The target is the Bacillaceae RNA-binding protein KhpA: MLKELVVTIARSLVDHPDDVDVQEEEVDGMTVFTLSVHEEDIGKVIGKSGRVANAIRNVLTAANRNQGKVRLNIAD

The starting binder is an antibody Fv: VH: EVQLVESGGGLVQPGGSLRLSCAASGFDINKSRINWVRQAPGKGLEWVSWIYGETDLIYYADSVKGRFTISRDNAKNSLSLQMNSLRDEDTAVYYCARLRYLKRSGLLDVWGQGTTVTVSS VL: DIQMTQSPSSVSASVGDRVTITCRASQGIIKFLAWYQQKPGKAPKFLIYAASNLGSGVPSRFSGSGSGTDFTLTISSLQPEDFATYYCLQTFDETFTFGGGTKVEIK

Co-folded model of the target and the binder:
């Protein structure tokens, strides 16, 4: 499942893996993941100029095999 | 006592430039998404841009892309909005505002008082 | 960009009236919607976040509802301090969008 993939990646990036939370919702054929992390870890999942967040999005798009749109929101 | 204060507003001619500042007290400005929001006279609110300073992640509204640049100020705990190629439609009160996420939704919870930019011949 | 269509643009009401304001998003935004109140010459203040959650200190006469594309702010019994302009804001995208605003006036 793509949700477990987001959780696994996020837990590997952060200093507080037990605070990682991912919610999955579907909106008009789009799957939306909302990632929450410890406030000290937000920068680690975003990365410089958003590079880490975009890498996660690219992995999700590839893993979804073009079966619809996928979105990742990072909540502070 | 969390606070944001804008400064740098003024009168400028079309095509001119102006630099606004947003200073924070009571929190680290670079650990929040800080937004610029403007309001033209007699008009509604328009979102302009935000920055998450710790990572330099920045987004702009299409109406200002290529003309406005957010950056971290060398002064402690502040941000700047450099506005170039100003147009009449850029006339507005400019606010900076802090974004928080609560229940996974964004909320602009702290606002400055605003600084006025007037672009006219 | 996600468009937010807010209606009505203005409403005239008396103290004690029930006032309903709507925002419609051009695409689904789940509950990534907040409501703000603004009085003349002042910065906006938040009222509602995540479509339906009251901000701290916001009177219980304010309520929000909706999900997806259609959202509503309701003032159950209008008070004198509620005459103001109200805005919705979507934060679903990385680029945010306000609704056009609704001015609530004395009649």
């Amino acid at each position: 499942m793509l949700k477990e993939l987001v959780v696994t990646i996020a837990r590997s990036l952060v200093d507080h893996p037990d605070d990682v939370d991912v919610q999955e919702e579907e909106v008009d054929g789009m799957t939306v993941f909302t990632l929450s992390v410890h406030e000290e870890d937000i920068g680690k999942v975003i990365g410089k100029s958003g590079r880490v967040a975009n890498a996660i999005r690219n992995v999700l798009t590839a893993a979804n095999r073009n079966q619809g749109k996928v979105r990742l929101n990072i909540a502070d | 006592e969390v606070q944001l204060v804008e400064s740098g507003g003024g009168l400028v001619q079309p095509g001119g430039s102006l630099r606004l500042s947003c200073a924070a007290s009571g929190f680290d400005i670079n650990k929040s998404r800080i937004n610029w929001v403007r309001q033209a006279p007699g008009k509604g609110l328009e979102w302009v841009s935000w920055i998450y300073g710790e990572t330099d992640l920045i987004y702009y509204a299409d109406s200002v892309k290529g003309r406005f640049t957010i950056s971290r100020d060398n002064a402690k705990n502040s941000l700047s909005l450099q506005m170039n190629s100003l147009r009449d439609e850029d006339t507005a009160v400019y606010y900076c505002a802090r974004l928080r996420y609560l229940k996974r939704s964004g909320l602009l919870d702290v606002w400055g008082q605003g600084t006025t930019v007037t672009v006219s011949s | 960009d996600i468009q937010m269509t807010q209606s009505p643009s203005s409403v005239s009401a008396s103290v004690g009236d029930r006032v309903t304001i709507t925002c419609r998003a051009s695409q689904g935004i789940i509950k990534f919607l907040a409501w703000y109140q603004q009085k003349p010459g002042k910065a906006p203040k938040f009222l509602i976040y995540a479509a339906s959650n009251l901000g701290s200190g916001v009177p219980s006469r304010f309520s929000g509802s909706g999900s997806g594309t259609d959202f509503t702010l309701t003032i159950s019994s209008l008070q004198p301090e509620d005459f103001a302009t109200y805005y919705c804001l979507q934060t679903f995208d990385e680029t945010f969008t306000f609704g056009g605003g609704t001015k609530v006036e004395i009649k």

Binder residues carry HC (heavy chain) or LC (light chain), unprefixed residues are the target's, and numbering is sequential along each chain. Every structure and binding outcome here is computed, not measured.

CDR-H2 meets the target's helical I42, G43 and I46 and the loop from G47 to G50. CDR-H1 and CDR-H3 reach the C-terminal D76. The light chain covers strand residues V27 and V32, and pairs acidic side chains with R57 and R71.

## Trial 1: HC T55E

HC T55 rests against G43, I46 and G47, with a backbone hydrogen bond to S49. The HC T55E variant is predicted to bind less strongly than the start, which remains the parent sequence. The variant has no reliable pose, and a long, charged side chain may fit poorly so near the target's backbone.

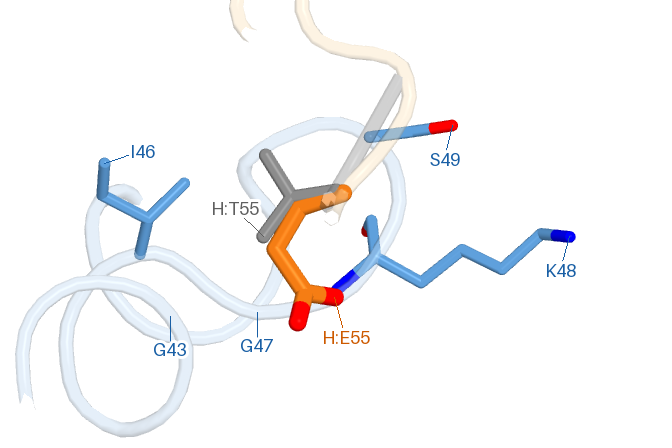
HC T55E beside G43, I46 and G47, with the old side chain gray, the new one orange and target residues blue. Here and below, any dashes link polar atoms that lie close in one sampled model; the description keeps to bonds found in a majority of the models.

## Trial 2: HC T55N

The same threonine, against G43, I46 and G47, becomes asparagine. In the prediction, HC T55N appears to compromise binding severely. The pose is uncertain, but asparagine is similar in size, so threonine's branched shape or methyl group may matter.

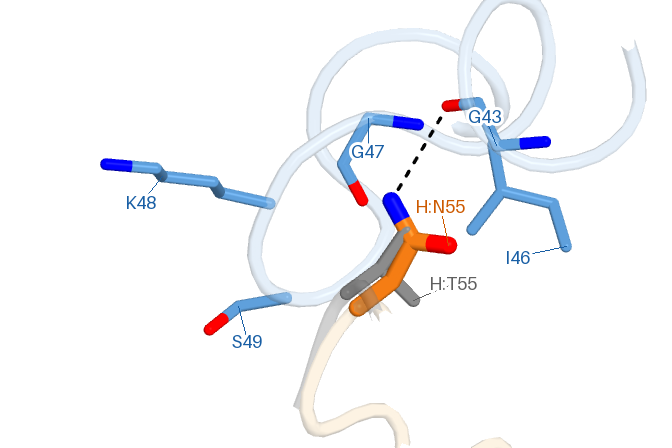
HC T55N with G43, I46, G47 and S49.

## Trial 3: HC Y52P

HC Y52 lies on I42 and I46. HC Y52P is predicted to destabilize the complex greatly. No dependable pose emerges; proline presumably gives up hydrophobic contact and may distort CDR-H2.

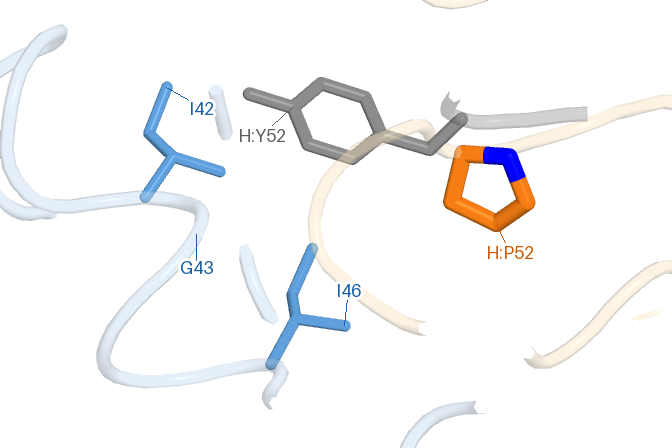
HC Y52P laid onto the parent pose, near I42, G43 and I46.

## Trial 4: HC G53A, HC Y101G, HC R104G

HC G53 has no steady contact, HC Y101 touches A75 and D76, and HC R104 pairs with D21 while touching Q23 and T34. With these edits, predicted affinity stays about where it was, and the parent sequence is kept.

HC G101 gains a backbone hydrogen bond to D76, HC G104 only grazes the target, and HC A53 stays unengaged. HC R33 loses its hydrogen bond to I74, and HC L57 leaves G50. The two large CDR-H3 side chains may be dispensable, or gains may offset losses.

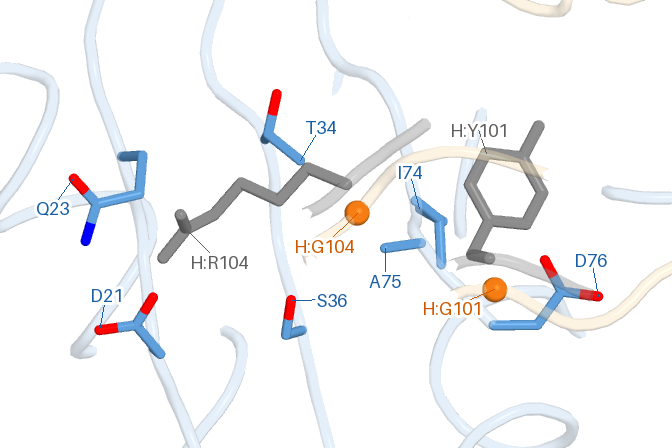
HC R104G and HC Y101G with D21, Q23, T34, A75 and D76.

## Trial 5: LC F92E

LC F92, in CDR-L3, sits against V32 and R71. The LC F92E variant is expected to bind far less strongly. Its pose is unresolved. Glutamate could pair with R71 in principle, but nonpolar packing seems more valuable here.

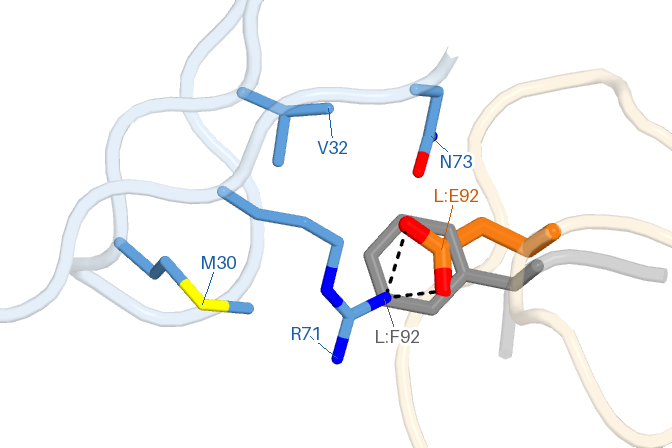
LC F92E with M30, V32, R71 and N73.

## Trial 6: HC T55Y, HC L57M, HC Y101W

HC T55 covers G43, I46 and G47, HC L57 meets I46 and G50, and HC Y101 touches A75 and D76. As modelled, the edits appear to compromise binding badly, leaving no trustworthy pose. Crowding at HC 55 is plausible, though not isolated.

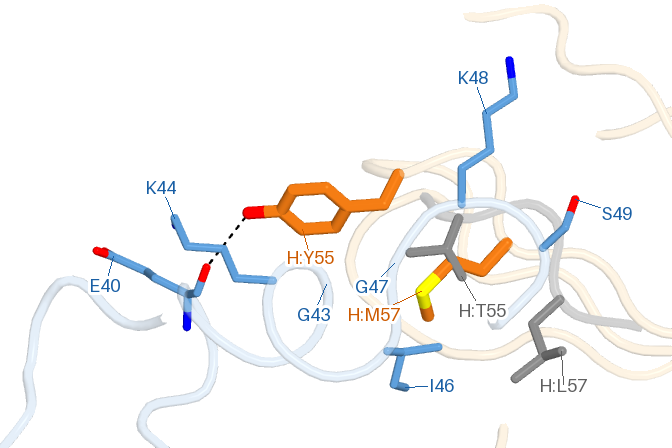
HC T55Y and HC L57M with G43, I46, G47 and S49.

## Trial 7: LC I29K, LC F92I

LC I29 grazes V27, while LC F92 contacts V32 and R71. The computed outcome is a strongly destabilized complex with no settled pose. Isoleucine may not replace the ring's broad surface, or lysine may disturb CDR-L1.

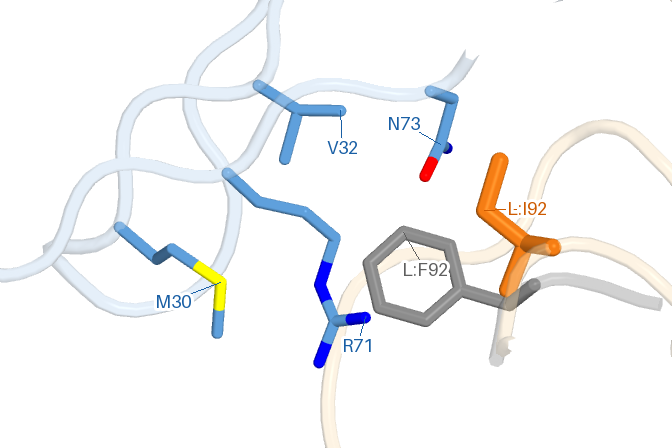
LC F92I laid onto the parent pose, near M30, V32 and R71.

## Trial 8: HC L57Y, LC I30L

HC L57 touches I46 and G50, and LC I30 touches E25, V27 and V32. With these edits, predicted affinity rises, and the variant becomes the parent sequence.

Both positions keep their contacts, and HC Y57 adds a hydrogen bond to target R57. LC F92 gains V27, while the HC R33 bond to I74 and the LC D93 salt bridge to R71 drop out. Tyrosine's ability to both pack and hydrogen bond may help, but neither edit is tested alone.

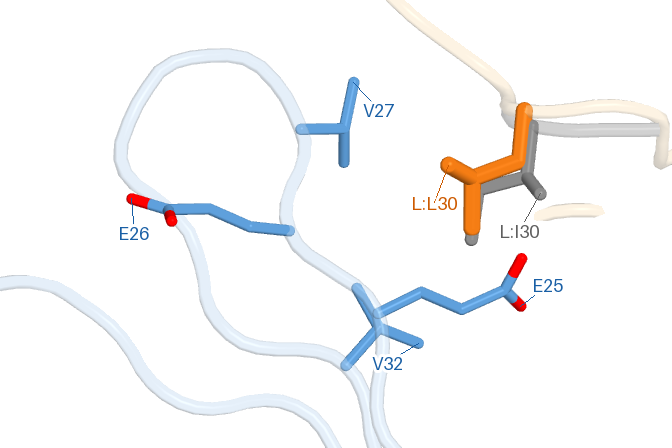
LC I30L with E25, E26, V27 and V32.

## Trial 9: HC Y52W, HC T55H

HC Y52 lies on I42 and I46, and HC T55 on G43, I46 and G47. This variant is predicted to bind much less strongly. It cannot be placed reliably; two larger side chains may overfill the space against the helix.

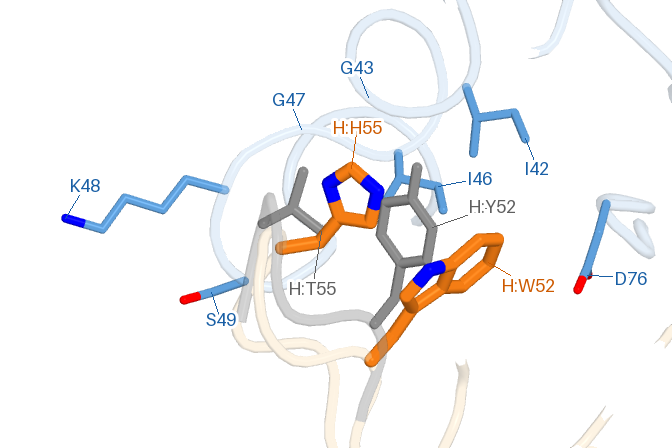
HC T55H and HC Y52W with I42, G43, I46 and G47.

## Trial 10: HC R33P, HC Y101W, LC F32P

HC R33 pairs with D76, HC Y101 touches A75 and D76, and LC F32 brushes T34 and N73. In the prediction, the edits appear to compromise binding.

Neither proline holds a contact, HC W101 keeps only A75, and LC F92 loses V27. Letting go of D76 is a likely cost, and the prolines may also strain the backbone.

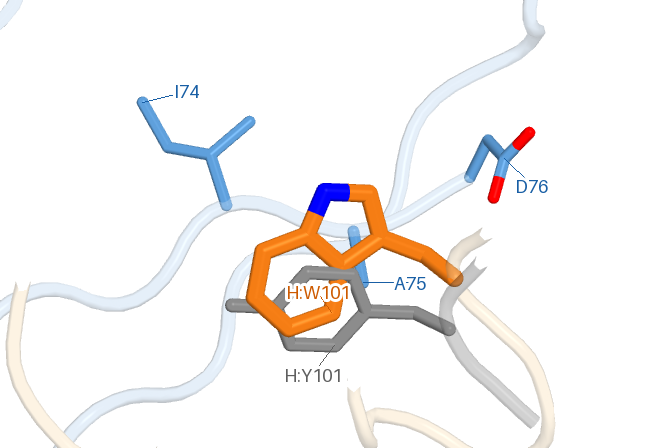
HC Y101W with I74, A75 and D76.

## Trial 11: HC D56T, LC G28K, LC F92Y

HC D56, initially paired with K48, now only grazes S49. The LC G28 backbone hydrogen bonds to D28, and LC F92 sits among V27, M30, V32 and R71. The edits are predicted to destabilize the complex greatly. Without a reliable pose the cause is unclear, though a hydroxyl may suit that largely nonpolar patch poorly.

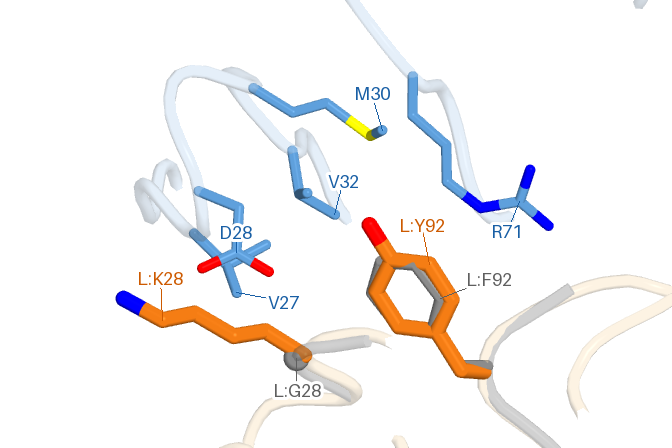
LC F92Y and LC G28K laid onto the parent pose, near V27, D28, M30, V32 and R71.

## Trial 12: HC T55W, LC L30I, LC D93Q

HC T55 contacts G43, I46 and G47, LC L30 contacts E25, V27 and V32, and LC D93 skims R71. With these edits, expected affinity falls sharply. The pose is undetermined, but tryptophan's bulk against the helix is the main suspect.

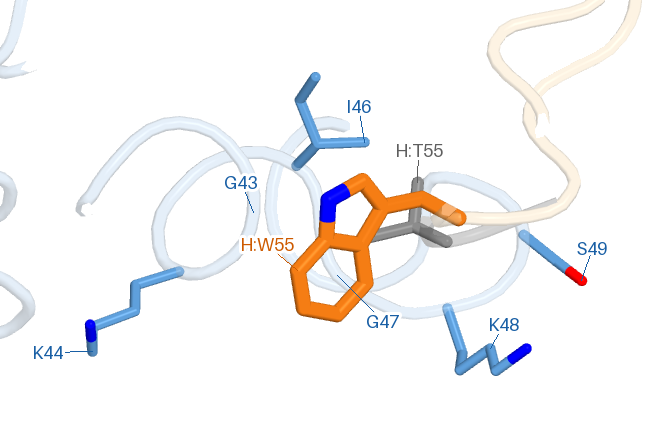
HC T55W with G43, K44, I46 and G47.

## Trial 13: HC T55Y, LC D93W

Aromatics replace HC T55, on G43, I46 and G47, and LC D93, at the edge of R71. The variant is expected to bind far less strongly. Again no clear pose forms, which fits a size limit at HC 55, although LC W93 could contribute.

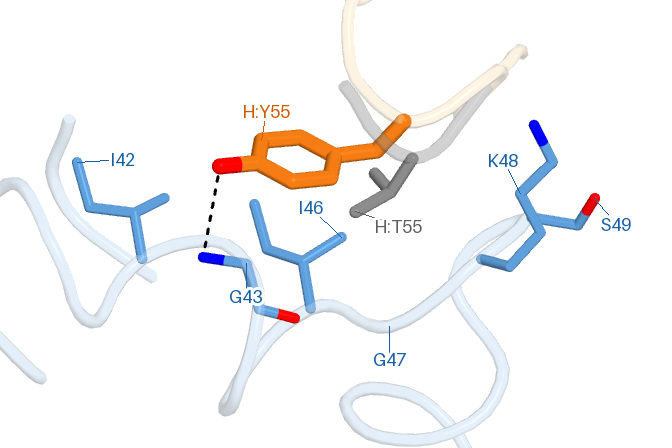
HC T55Y with I42, G43, I46 and G47.

## Trial 14: HC D56K

HC D56 makes only glancing contact with S49. As modelled, HC D56K appears to compromise binding.

The lysine also grazes S49, while HC R33 regains I74 and LC D93 regains its R71 salt bridge, so the contacts don't explain the loss. Repulsion from K48 is one possibility.

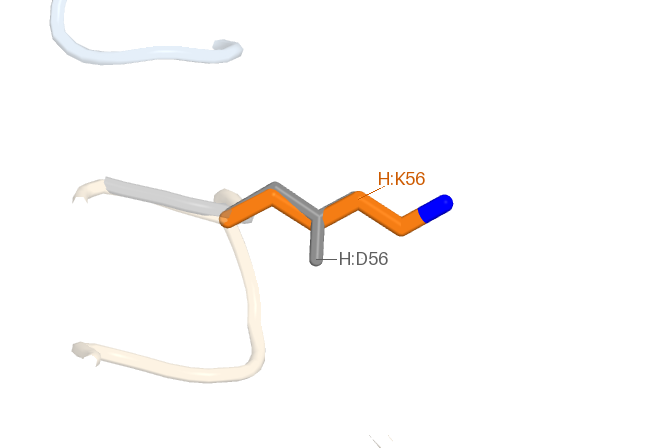
HC D56K, with no target residue close enough to draw.

## Trial 15: HC R33K, HC D56E, HC L99F

HC R33 pairs with D76, HC D56 grazes S49, and HC L99 just reaches D76. The edits leave the complex's predicted stability about unchanged and are not carried forward.

HC K33 keeps the D76 salt bridge, HC E56 forms one with K48, HC F99 still only skims D76, and HC Y101 gains T34. Conserving both charges may explain the tolerance.

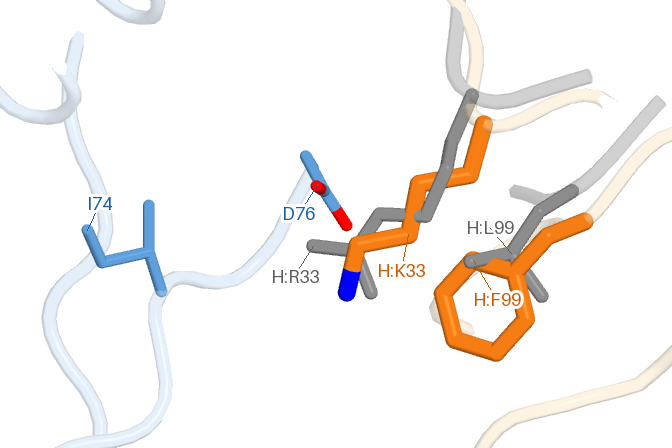
HC R33K and HC L99F with I74 and D76.

## Trial 16: HC Y52R, HC T55V, LC F32W

HC Y52 lies on I42 and I46, HC T55 covers G43, I46 and G47, and LC F32 brushes T34 and N73. With these edits, predicted affinity rises, and all three enter the parent sequence.

HC R52 keeps I42 and adds a salt bridge to D76. HC V55, shaped like threonine but nonpolar, preserves that position's contacts. LC W32 settles onto T34 and N73, and LC D93 pairs with R71 again. Any of these could account for the gain.

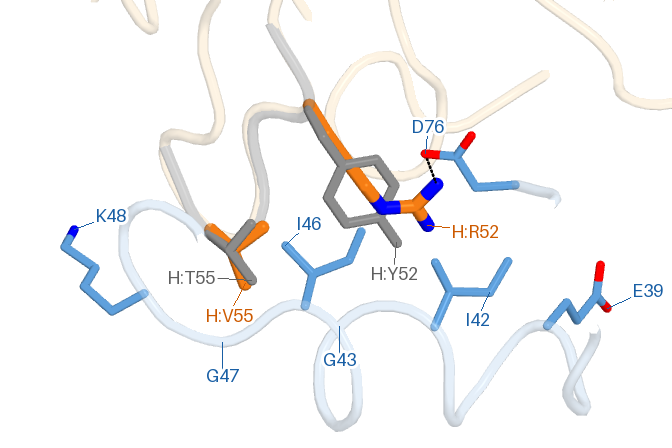
HC T55V and HC Y52R with I42, G43, I46, G47 and D76.

## Trial 17: HC V55T, LC L30I

Both edits restore starting residues. HC V55 touches G43, I46 and G47, and LC L30 touches E25, V27 and V32. The variant is predicted to bind less strongly.

HC T55 makes the same contacts as valine, while LC I30 loses V32. That loss, or a hydroxyl returning to a snug site, may be responsible.

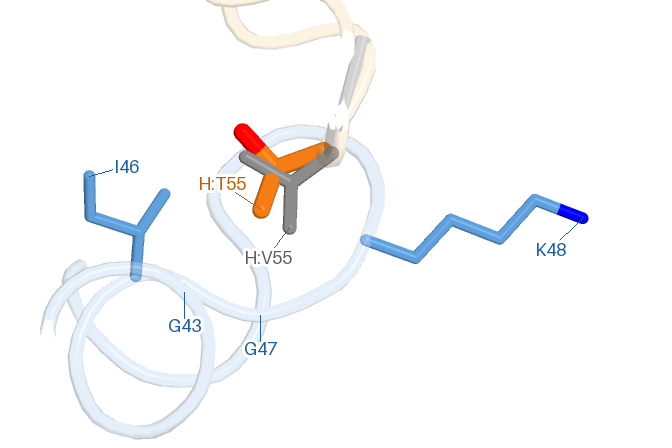
HC V55T with G43, I46, G47 and K48.

## Trial 18: HC L99Y

HC L99, in CDR-H3, hardly contacts D76. In the prediction, HC L99Y appears to boost binding, and it is kept.

HC Y99 now lies against D76, although LC W32 loses its packing with T34 and N73. The longer side chain probably fills space beside the target's C-terminus. Phenylalanine only skims D76 in trial 15, so the hydroxyl may matter, though the backgrounds differ.

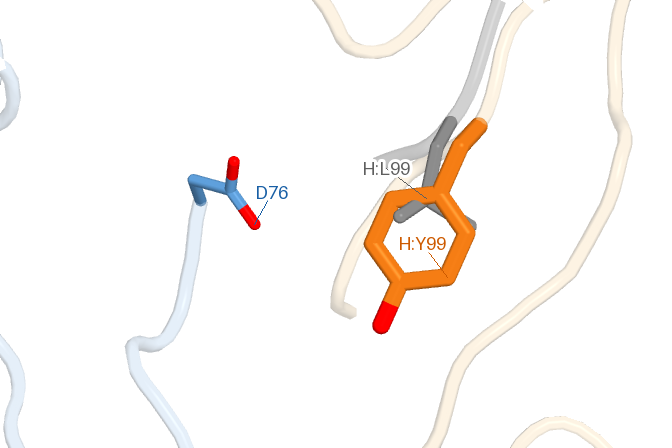
HC L99Y with D76.

## What the target wants

The best design is predicted to bind far more strongly than the start. It carries HC Y52R, HC T55V, HC L57Y, HC L99Y, LC I30L and LC F32W: VH: EVQLVESGGGLVQPGGSLRLSCAASGFDINKSRINWVRQAPGKGLEWVSWIRGEVDYIYYADSVKGRFTISRDNAKNSLSLQMNSLRDEDTAVYYCARYRYLKRSGLLDVWGQGTTVTVSS VL: DIQMTQSPSSVSASVGDRVTITCRASQGILKWLAWYQQKPGKAPKFLIYAASNLGSGVPSRFSGSGSGTDFTLTISSLQPEDFATYYCLQTFDETFTFGGGTKVEIK

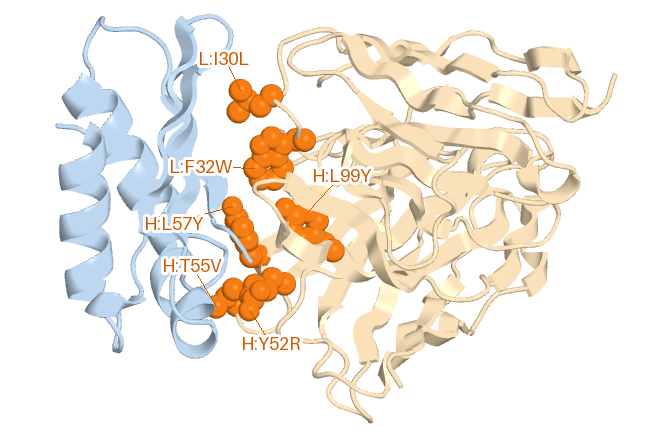
The final complex, with the target pale blue, the binder pale orange and the changed side chains as orange spheres.

Against the helix, the predictions favor a small, beta-branched residue at HC 55, valine in the best design. Beside it, HC Y57 covers I46 and G50 and hydrogen bonds to target R57. Around D76, they favor positive charges at HC 33 and HC 52, plus tyrosine at HC 99, the only gain traced to a single edit.

On the strands, they favor leucine at LC 30 and phenylalanine at LC 92. Acidic residues complete the modelled interface, with HC D56 facing K48, LC D93 facing R71, and LC E94, never edited, pairing with both R57 and R71.

The predictions argue against glutamate or asparagine at HC 55, proline at HC 52, lysine at HC 56 and glutamate at LC 92. Rings at HC 55, other replacements of LC F92, and prolines at HC 33 and LC 32 also look risky, though they appear only alongside other edits.